Nanobody mutations at a mixed nonpolar and acidic site on NAD(P)H-quinone oxidoreductase subunit I

The site on chloroplastic NAD(P)H-quinone oxidoreductase subunit I mixes nonpolar side chains with acidic groups and exposed loop backbone. A binder has to cover the nonpolar surface while giving the polar groups either hydrogen-bond partners or access to water. All structures here are computed, and each effect on binding is judged from a prediction model's assessment of the interface, not measured.

Target sequence: MAYLITEACTGCTACARICPTTAISGERKGLHVIDADICIECGACGRICPFNAVLNEEHRPAPMLKRTMWLKPAIHSGRCVSCGACIQACPVDVLEFDESAGHPAHLVPYLKDEKNCIGCSFCQLTCPVDAISMGVLEAV

Starting nanobody: QVQLQESGGGLVQAGGSLRLSCAASGSTRGIYMVTWYRQAPGKQREWVATMKIGRPPKYASSVEGRFTLSRDNAKNTVYLQMNSLKPEDTAVYYCNLLTERGNYWGQGTQVTVSS

A model of the two together, with the target as the first chain:
């Protein structure tokens, strides 16, 4: 089953705005609905919902999590083979090759837009050489 | 948890067409990205085409305009329509599915294009 929005929803629209496949529809102040055919089970709608109105694909609670606790990718340059699979897999396009490093034959992706990363881990899952780890970035 | 079965390969003359199928079974909901790769004897595996939910398909420059990727959600099946085939398209073709639960591969299907 897809993720589900319960009657705890206030219609704040945060889930619809963050959904990477635009699977969520609804009016402001109205109950929002998830299209099961295009939900990719990334969990972003649960993590963003301040009212904990979201159930996961097993229809268990998918609770809110502070943005600072959402997982972010870190690319290990020594393992990376510059294939670009992680860039292709990112549903929110927040990874790109770092062309500033002066190694045109070995381009390593980096997180260009940390704020818009949704913590889905598809970049890690698709990496053929296990060059990507997912973790929480420290507030410094 | 996801099992993939490629089919539709075979021998075809140059200029001909084939339609490859990738049928998914098991826990098939939440499929985000489908990718076709190919591998010719003695060569490294090469990217052919990718389709993501909510995005138009992308193709390698060597196949763009000749290959079309499509999906039938009711059958949990992805298709690669290959037109105007060339001898250099000869390879084993592999289907890959990416979900939140994992990254899954099929066994491959042979395509042979004779001149």
């Amino acid at each position: 089953m897809a993720y589900l929005i319960t009657e705890a929803c206030t219609g704040c629209t945060a889930c619809a705005r963050i959904c990477p496949t635009t699977a969520i529809s609804g009016e402001r102040k109205g109950l929002h609905v998830i299209d099961a055919d295009i939900c990719i089970e990334c969990g972003a709608c649960g993590r963003i919902c301040p009212f904990n109105a979201v159930l996961n694909e097993e229809h268990r609670p998918a609770p809110m999590l502070k943005r600072t606790m959402w997982l972010k990718p870190a690319i290990h340059s020594g393992r990376c083979v510059s294939c670009g699979a992680c860039i292709q897999a990112c549903p929110v396009d927040v990874l790109e090759f770092d062309e500033s490093a002066g190694h045109p034959a070995h381009l390593v992706p980096y997180l260009k837009d940390e704020k818009n990363c949704i913590g889905c881990s598809f970049c890690q899952l698709t990496c053929p050489v296990d060059a990507i780890s997912m973790g929480v970035l420290e507030a410094v | 948890q996801v099992q993939l079965q490629e089919s539709g390969g075979g021998l075809v003359q140059a200029g001909g067409s084939l339609r490859l199928s990738c049928a998914a079974s098991g826990s098939t909901r939440g499929i985000y990205m489908v990718t076709w790769y190919r591998q010719a004897p003695g060569k490294q595996r090469e990217w052919v085409a990718t389709m993501k939910i909510g995005r138009p398909p992308k193709y390698a420059s060597s196949v763009e305009g000749r290959f079309t990727l499509s999906r039938d959600n009711a059958k949990n099946t992805v298709y690669l329509q290959m037109n105007s085939l060339k001898p250099e398209d000869t390879a084993v073709y592999y289907c890959n599915l990416l979900t939140e639960r994992g990254n899954y591969w099929g066994q491959g299907t042979q395509v042979t294009v004779s001149s």

Numbering runs sequentially along each chain and follows no antibody scheme. In the nanobody's CDR1, Y32 lies against target I40, A89, P91 and F122 and hydrogen-bonds to the A89 backbone, M33 meets target Q88 and A89, and R29 touches target M1. In CDR2, I53 rests on target T21, I38 and I40, K52 bonds to the backbone of target Q88, and R55 bonds to the backbone of target P91 and pairs with target D93. In CDR3, L98 covers target F122, L125 and T126, E100 touches target F122, and R101 forms a salt bridge with target E41. This nanobody is the first working design, and all mutations are in the binder.

Round 1. R29->Q + L98->V scores far below the working design. The variant cannot be placed reliably on the target, so its contacts are unknown. Valine may be too short to span target F122, L125 and T126, but replacing the arginine next to target M1 could also contribute.

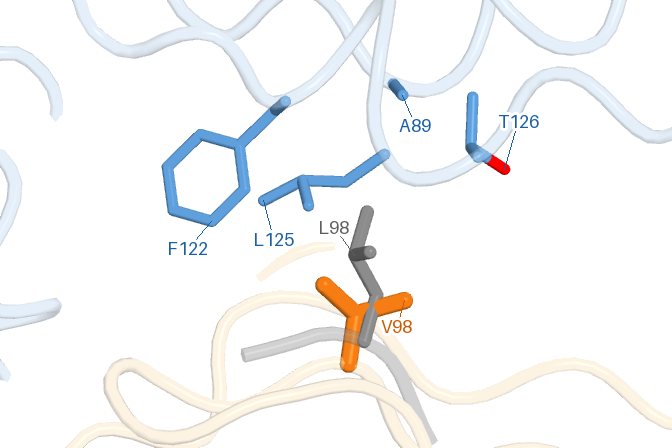
L98->V is overlaid on the earlier design's pose beside target A89, F122, L125 and T126, with the old side chain gray, the new one orange and target residues blue. Only one of the repeated predictions is pictured each time, with dashes for its possible hydrogen bonds; a bond that most other predictions lack is treated as absent in the text.

Round 2. I53->L + L98->F is a much poorer predicted binder. F98 keeps the leucine's partners and adds target A89, but L53 retains only target I38. Binder K52 gains a salt bridge to target D93, while the Y32 bond to target A89 and the R101 bridge to target E41 disappear. Extra bulk at position 98 may disturb the surrounding fit.

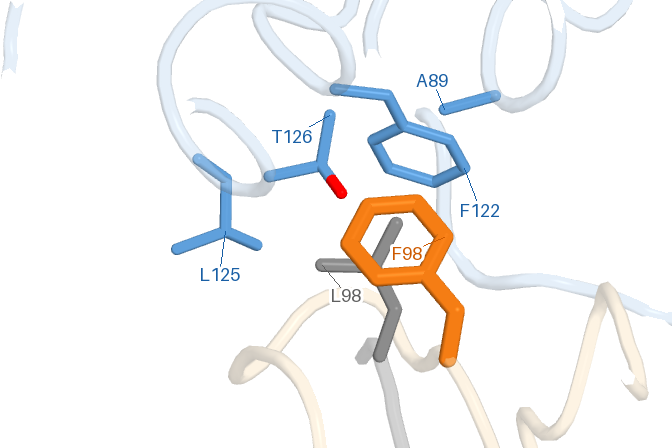
L98->F is shown with target A89, F122, L125 and T126.

Round 3. With I53->M + L98->T, the variant scores far below the working design. No dependable binding arrangement emerges. Threonine brings a short, polar side chain to the position facing target F122 and L125, and methionine is more flexible than the isoleucine on target I38 and I40. Either could loosen the packing.

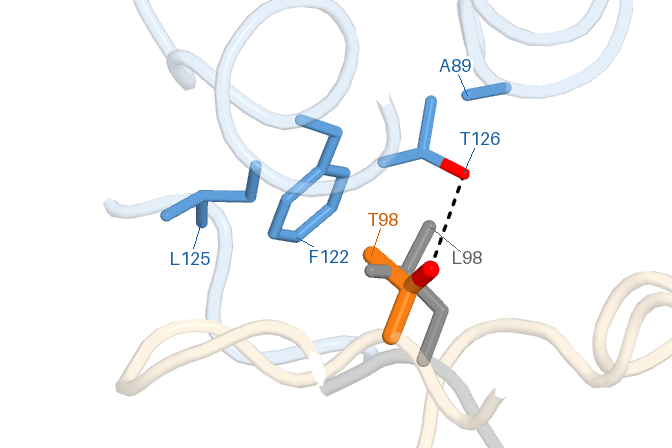
L98->T appears beside target A89, F122, L125 and T126.

Round 4. R29->F + L98->I gives a far poorer predicted binder. F29 finds no stable partner, and I98 reaches only target F122. The nanobody shifts, with its Y32 leaving target A89 and P91 for target E41. Isoleucine matches leucine in size but branches closer to the backbone, so shape may matter here as well as hydrophobicity.

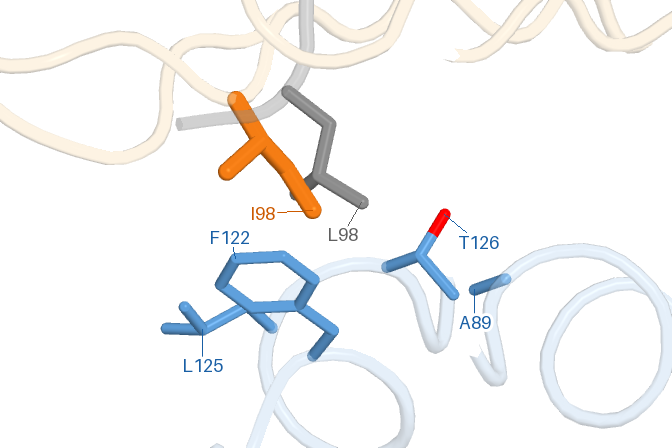
L98->I is drawn with target A89, F122, L125 and T126.

Round 5. G30->N + T99->G scores far below the working design. N30 adds a hydrogen bond to the backbone of target A36, while G99 gives up light contact with target F122 and L125. Despite some new packing elsewhere, binder L98 loses target T126 and binder E100 loses target F122, which suggests that glycine slackens CDR3.

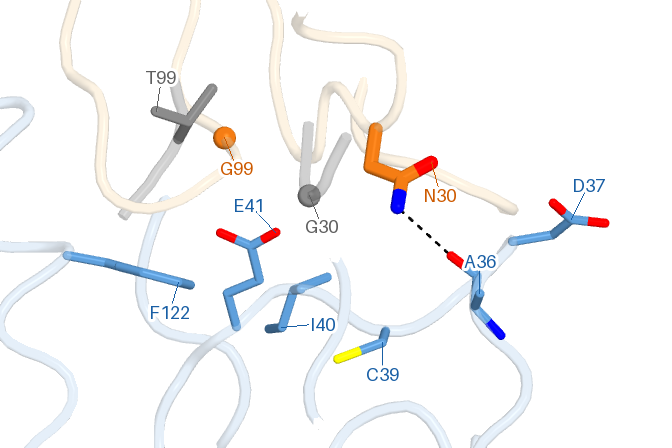
G30->N + T99->G is shown with target A36, D37, C39, I40, E41 and F122.

Round 6. Y32->R + R101->W is a much poorer predicted binder. Its position on the target is uncertain. The mutations put a charge where tyrosine lay among target I40, A89, P91 and F122, and they remove the salt-bridge partner of target E41. Both are plausible costs, and this round cannot separate them.

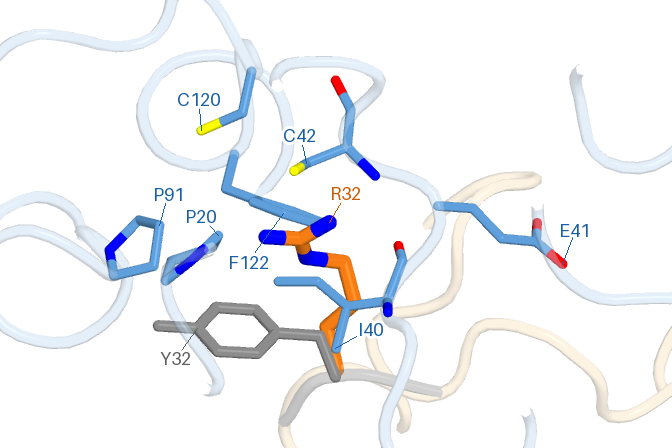
Y32->R is overlaid on the earlier design's pose near target residues including I40, E41, P91 and F122.

Round 7. T99->L + E100->P scores above the working design and replaces it. L99, like the threonine, only grazes target F122 and L125. P100 lies against target E41, whereas the glutamate touched target F122. Proline may help by stiffening the loop and removing a negative charge near an acidic residue. Binder R101 loses its bridge to target E41, but R29 leaves target M1 to pair with target E41 and E57, and K52 gains a bond to the backbone of target C90.

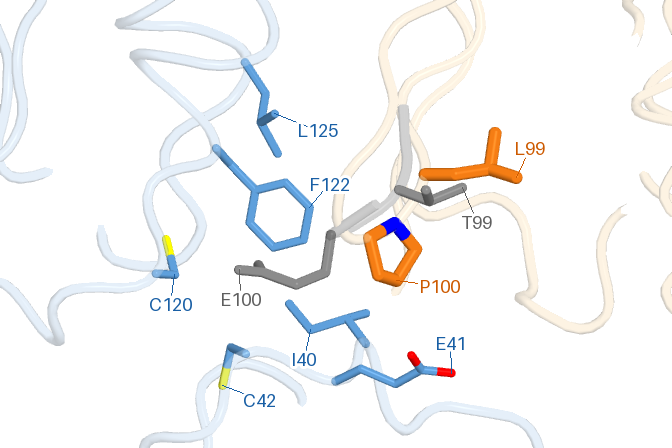
T99->L + E100->P appears with target I40, E41, C42, C120, F122 and L125.

Round 8. I31->Y + V34->R scores far below the new working design. Neither position contacts the target consistently, before or after, so direct contacts do not explain the result. Binder R29 loses its bridges to target E41 and E57, and I53 loses target T21, possibly because the larger side chains reshape CDR1.

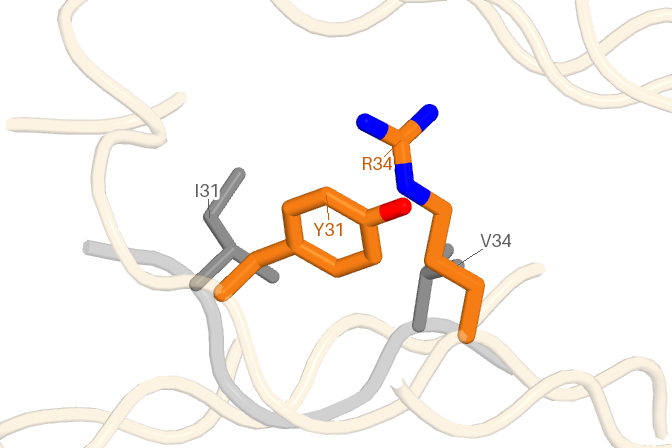
I31->Y + V34->R is shown with no target residue close enough to draw.

Round 9. R29->P + L98->G makes a far poorer predicted binder. The model finds no convincing placement. Proline cannot replace the arginine's salt bridges to target E41 and E57, and glycine has no side chain to cover target F122, L125 and T126, so both charge pairing and packing probably suffer.

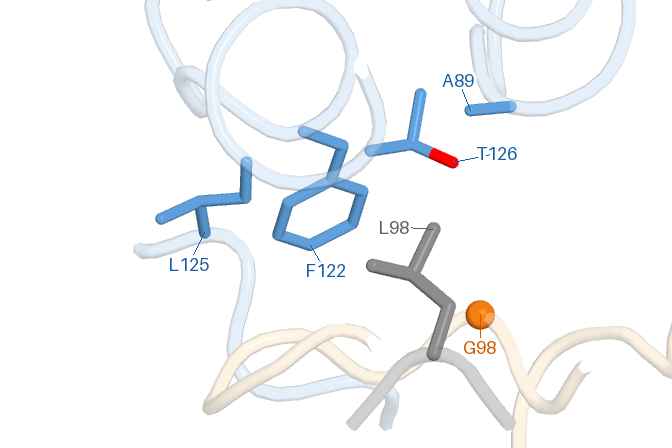
L98->G is drawn beside target A89, F122, L125 and T126.

Round 10. V34->R + G102->E scores about level with the working design and is not kept. R34 has no regular target partner, and E102 only brushes target L125, as glycine did. Binder Y37, W47 and P100 gain packing on target A85, Q88 and I40, respectively, which may offset the loss of R29's salt bridges and of the I53 contact with target T21.

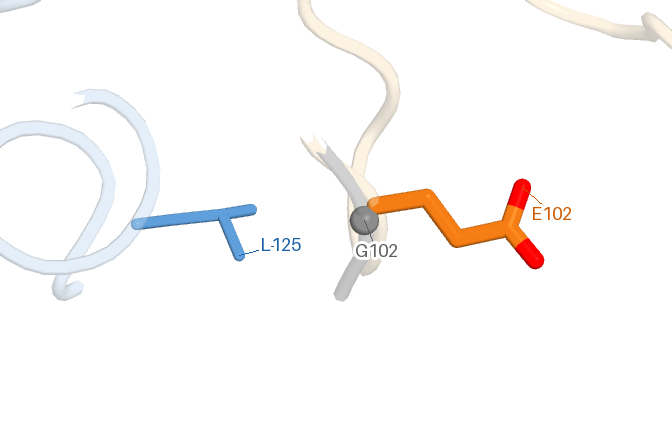
G102->E is shown near target L125.

Round 11. R55->H + P100->G is a much poorer predicted binder. Histidine, shorter and mostly uncharged, keeps neither the bond to the target P91 backbone nor the bridge to target D93. G100 only skims target I40, E41 and F122, and binder L98 loses target F122. Lost polar contacts and a more mobile CDR3 are both likely contributors.

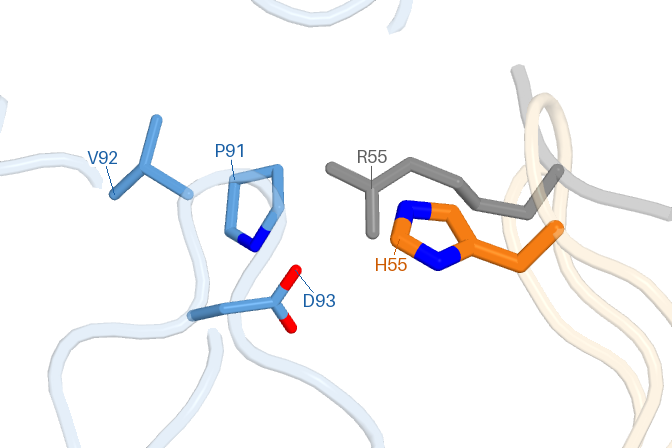
R55->H appears with target P91, V92 and D93.

Round 12. L99->F + G102->M scores below the working design. Both positions stay at the margin of the interface, 99 near target F122 and L125 and 102 near target L125, so the larger side chains add little direct packing. Contacts form elsewhere, but binder I53 loses target T21 and I40, and R29 loses target E57, pointing to an indirect cost.

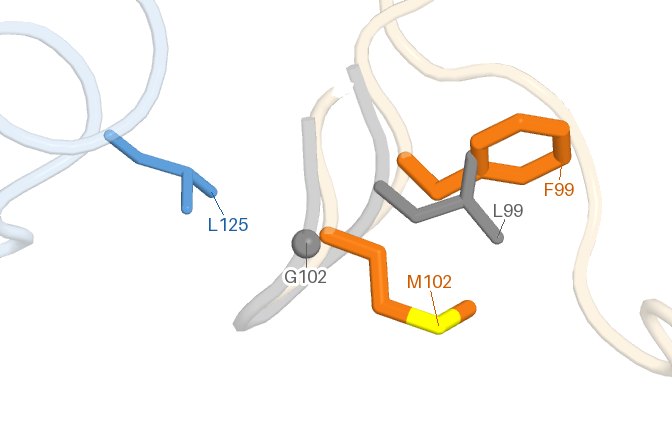
L99->F + G102->M is drawn with target L125.

Round 13. L99->V + G102->H yields a far poorer predicted binder. V99 loses even the leucine's light contacts, and H102 merely grazes target L125. The nanobody shifts and its R29 no longer pairs with target E41 or E57. A change in CDR3 shape may be repositioning the other loops.

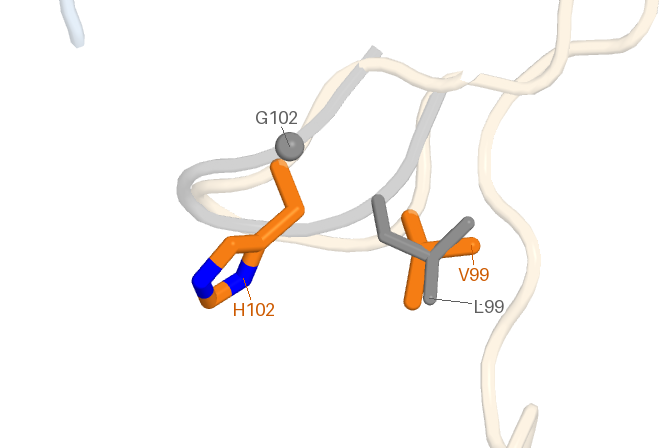
L99->V + G102->H is shown without target residues, as none lies close enough.

Round 14. G30->V + V34->R is a better predicted binder and becomes the working design. V30 lightly touches target D37, I38 and C39, where glycine had no lasting contact, and R34 has no stable partner. Binder R29 gains packing on target M1 and A2 and a bond to the backbone of target A36, although it loses target E57 and I53 loses target I40. Since V34->R brings no gain with other partners in rounds 8 and 10, valine may be settling CDR1, but it is never tested alone.

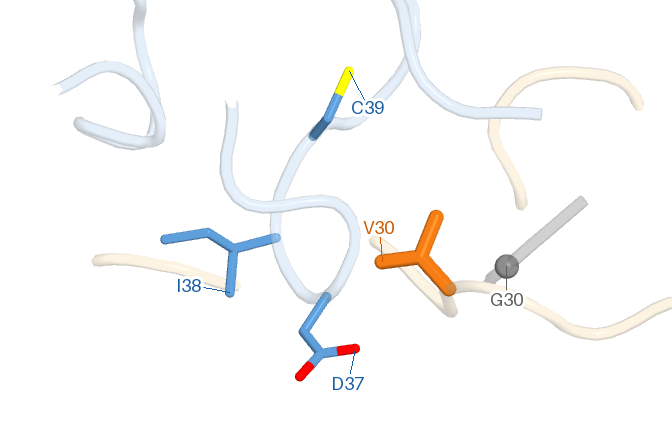
G30->V appears beside target D37, I38 and C39.

Round 15. P57->I + G102->N scores about the same as the working design, which is retained. Position 57 has no consistent target contact in either form, and N102 only brushes target L125. Binder Y37, N103 and W105 add packing on target A85, T126 and P128, respectively, without a clear predicted benefit.

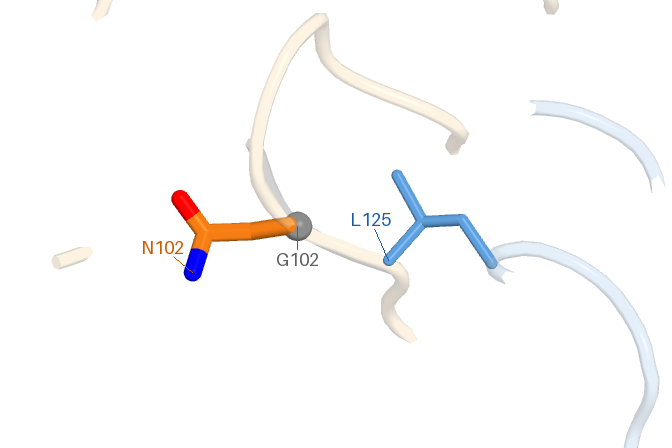
G102->N is drawn near target L125.

Round 16. T28->V + R101->I scores above the working design and is carried forward. Neither new side chain holds a target contact, and the bridge that R101 had by now formed with target E57 is lost. Binder N103 gains packing on target T126, but it also does so in round 15, so the contacts do not explain the improvement.

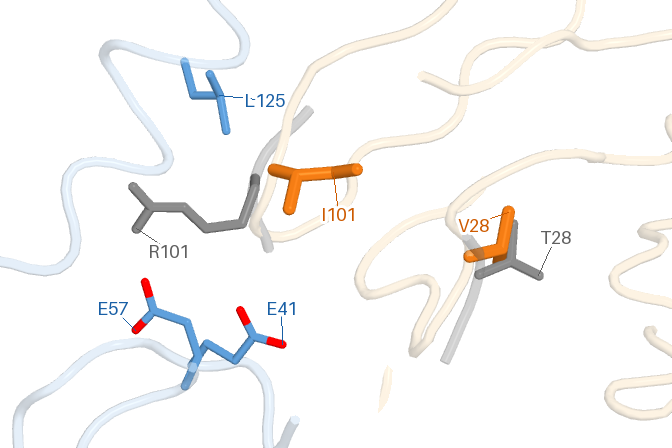
T28->V + R101->I is shown with target E41, E57 and L125.

The best design overall carries T28->V + G30->V + V34->R + T99->L + E100->P + R101->I, from rounds 7, 14 and 16. It scores far above the starting nanobody, and its interface is predicted with confidence.

Final nanobody: QVQLQESGGGLVQAGGSLRLSCAASGSVRVIYMRTWYRQAPGKQREWVATMKIGRPPKYASSVEGRFTLSRDNAKNTVYLQMNSLKPEDTAVYYCNLLLPIGNYWGQGTQVTVSS

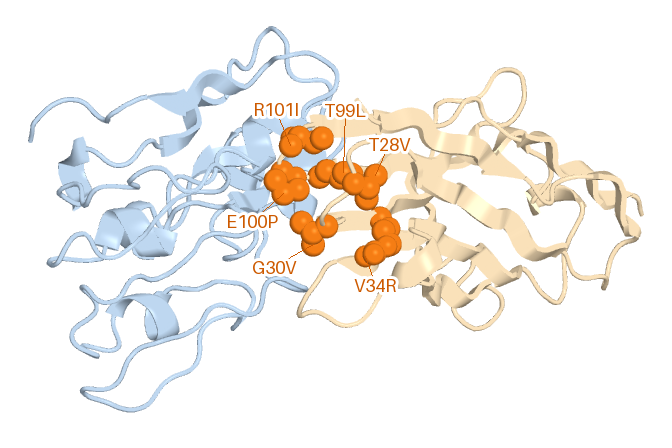
The whole final complex is shown with the target pale blue, the binder pale orange and the side chains that differ from the start as orange spheres.

The predictions favor a binder that keeps the original nonpolar core: Y32 among target I40, A89, P91 and F122, M33 on target Q88 and A89, I53 on target T21 and I38, and L98 across target F122, L125 and T126. Every variant with valine, phenylalanine, threonine, isoleucine or glycine at position 98 scores far lower, although each also changes binder R29 or I53. M33 and K52 are never varied, so their roles rest on contacts alone.

Around this core, the predictions favor long, basic side chains that reach acids and exposed backbone. Binder R29 pairs with target E41 and bonds to the backbone of target A36 and C39, K52 bonds to the backbone of target Q88 and C90, and R55 engages target P91 and D93. In CDR3, binder P100 rests on target I40 and E41, and N103 bonds to the backbone of target T126.

The predicted gains come from paired mutations that mostly place nonpolar or stiffening residues beside the main contacts: valine at binder positions 28 and 30, leucine at 99, proline at 100 and isoleucine at 101. With the caveat that no mutation is tested singly, the predictions argue against glycine at binder positions 98 to 100, a charge in place of Y32, and replacement of R29, I53, R55 or L98.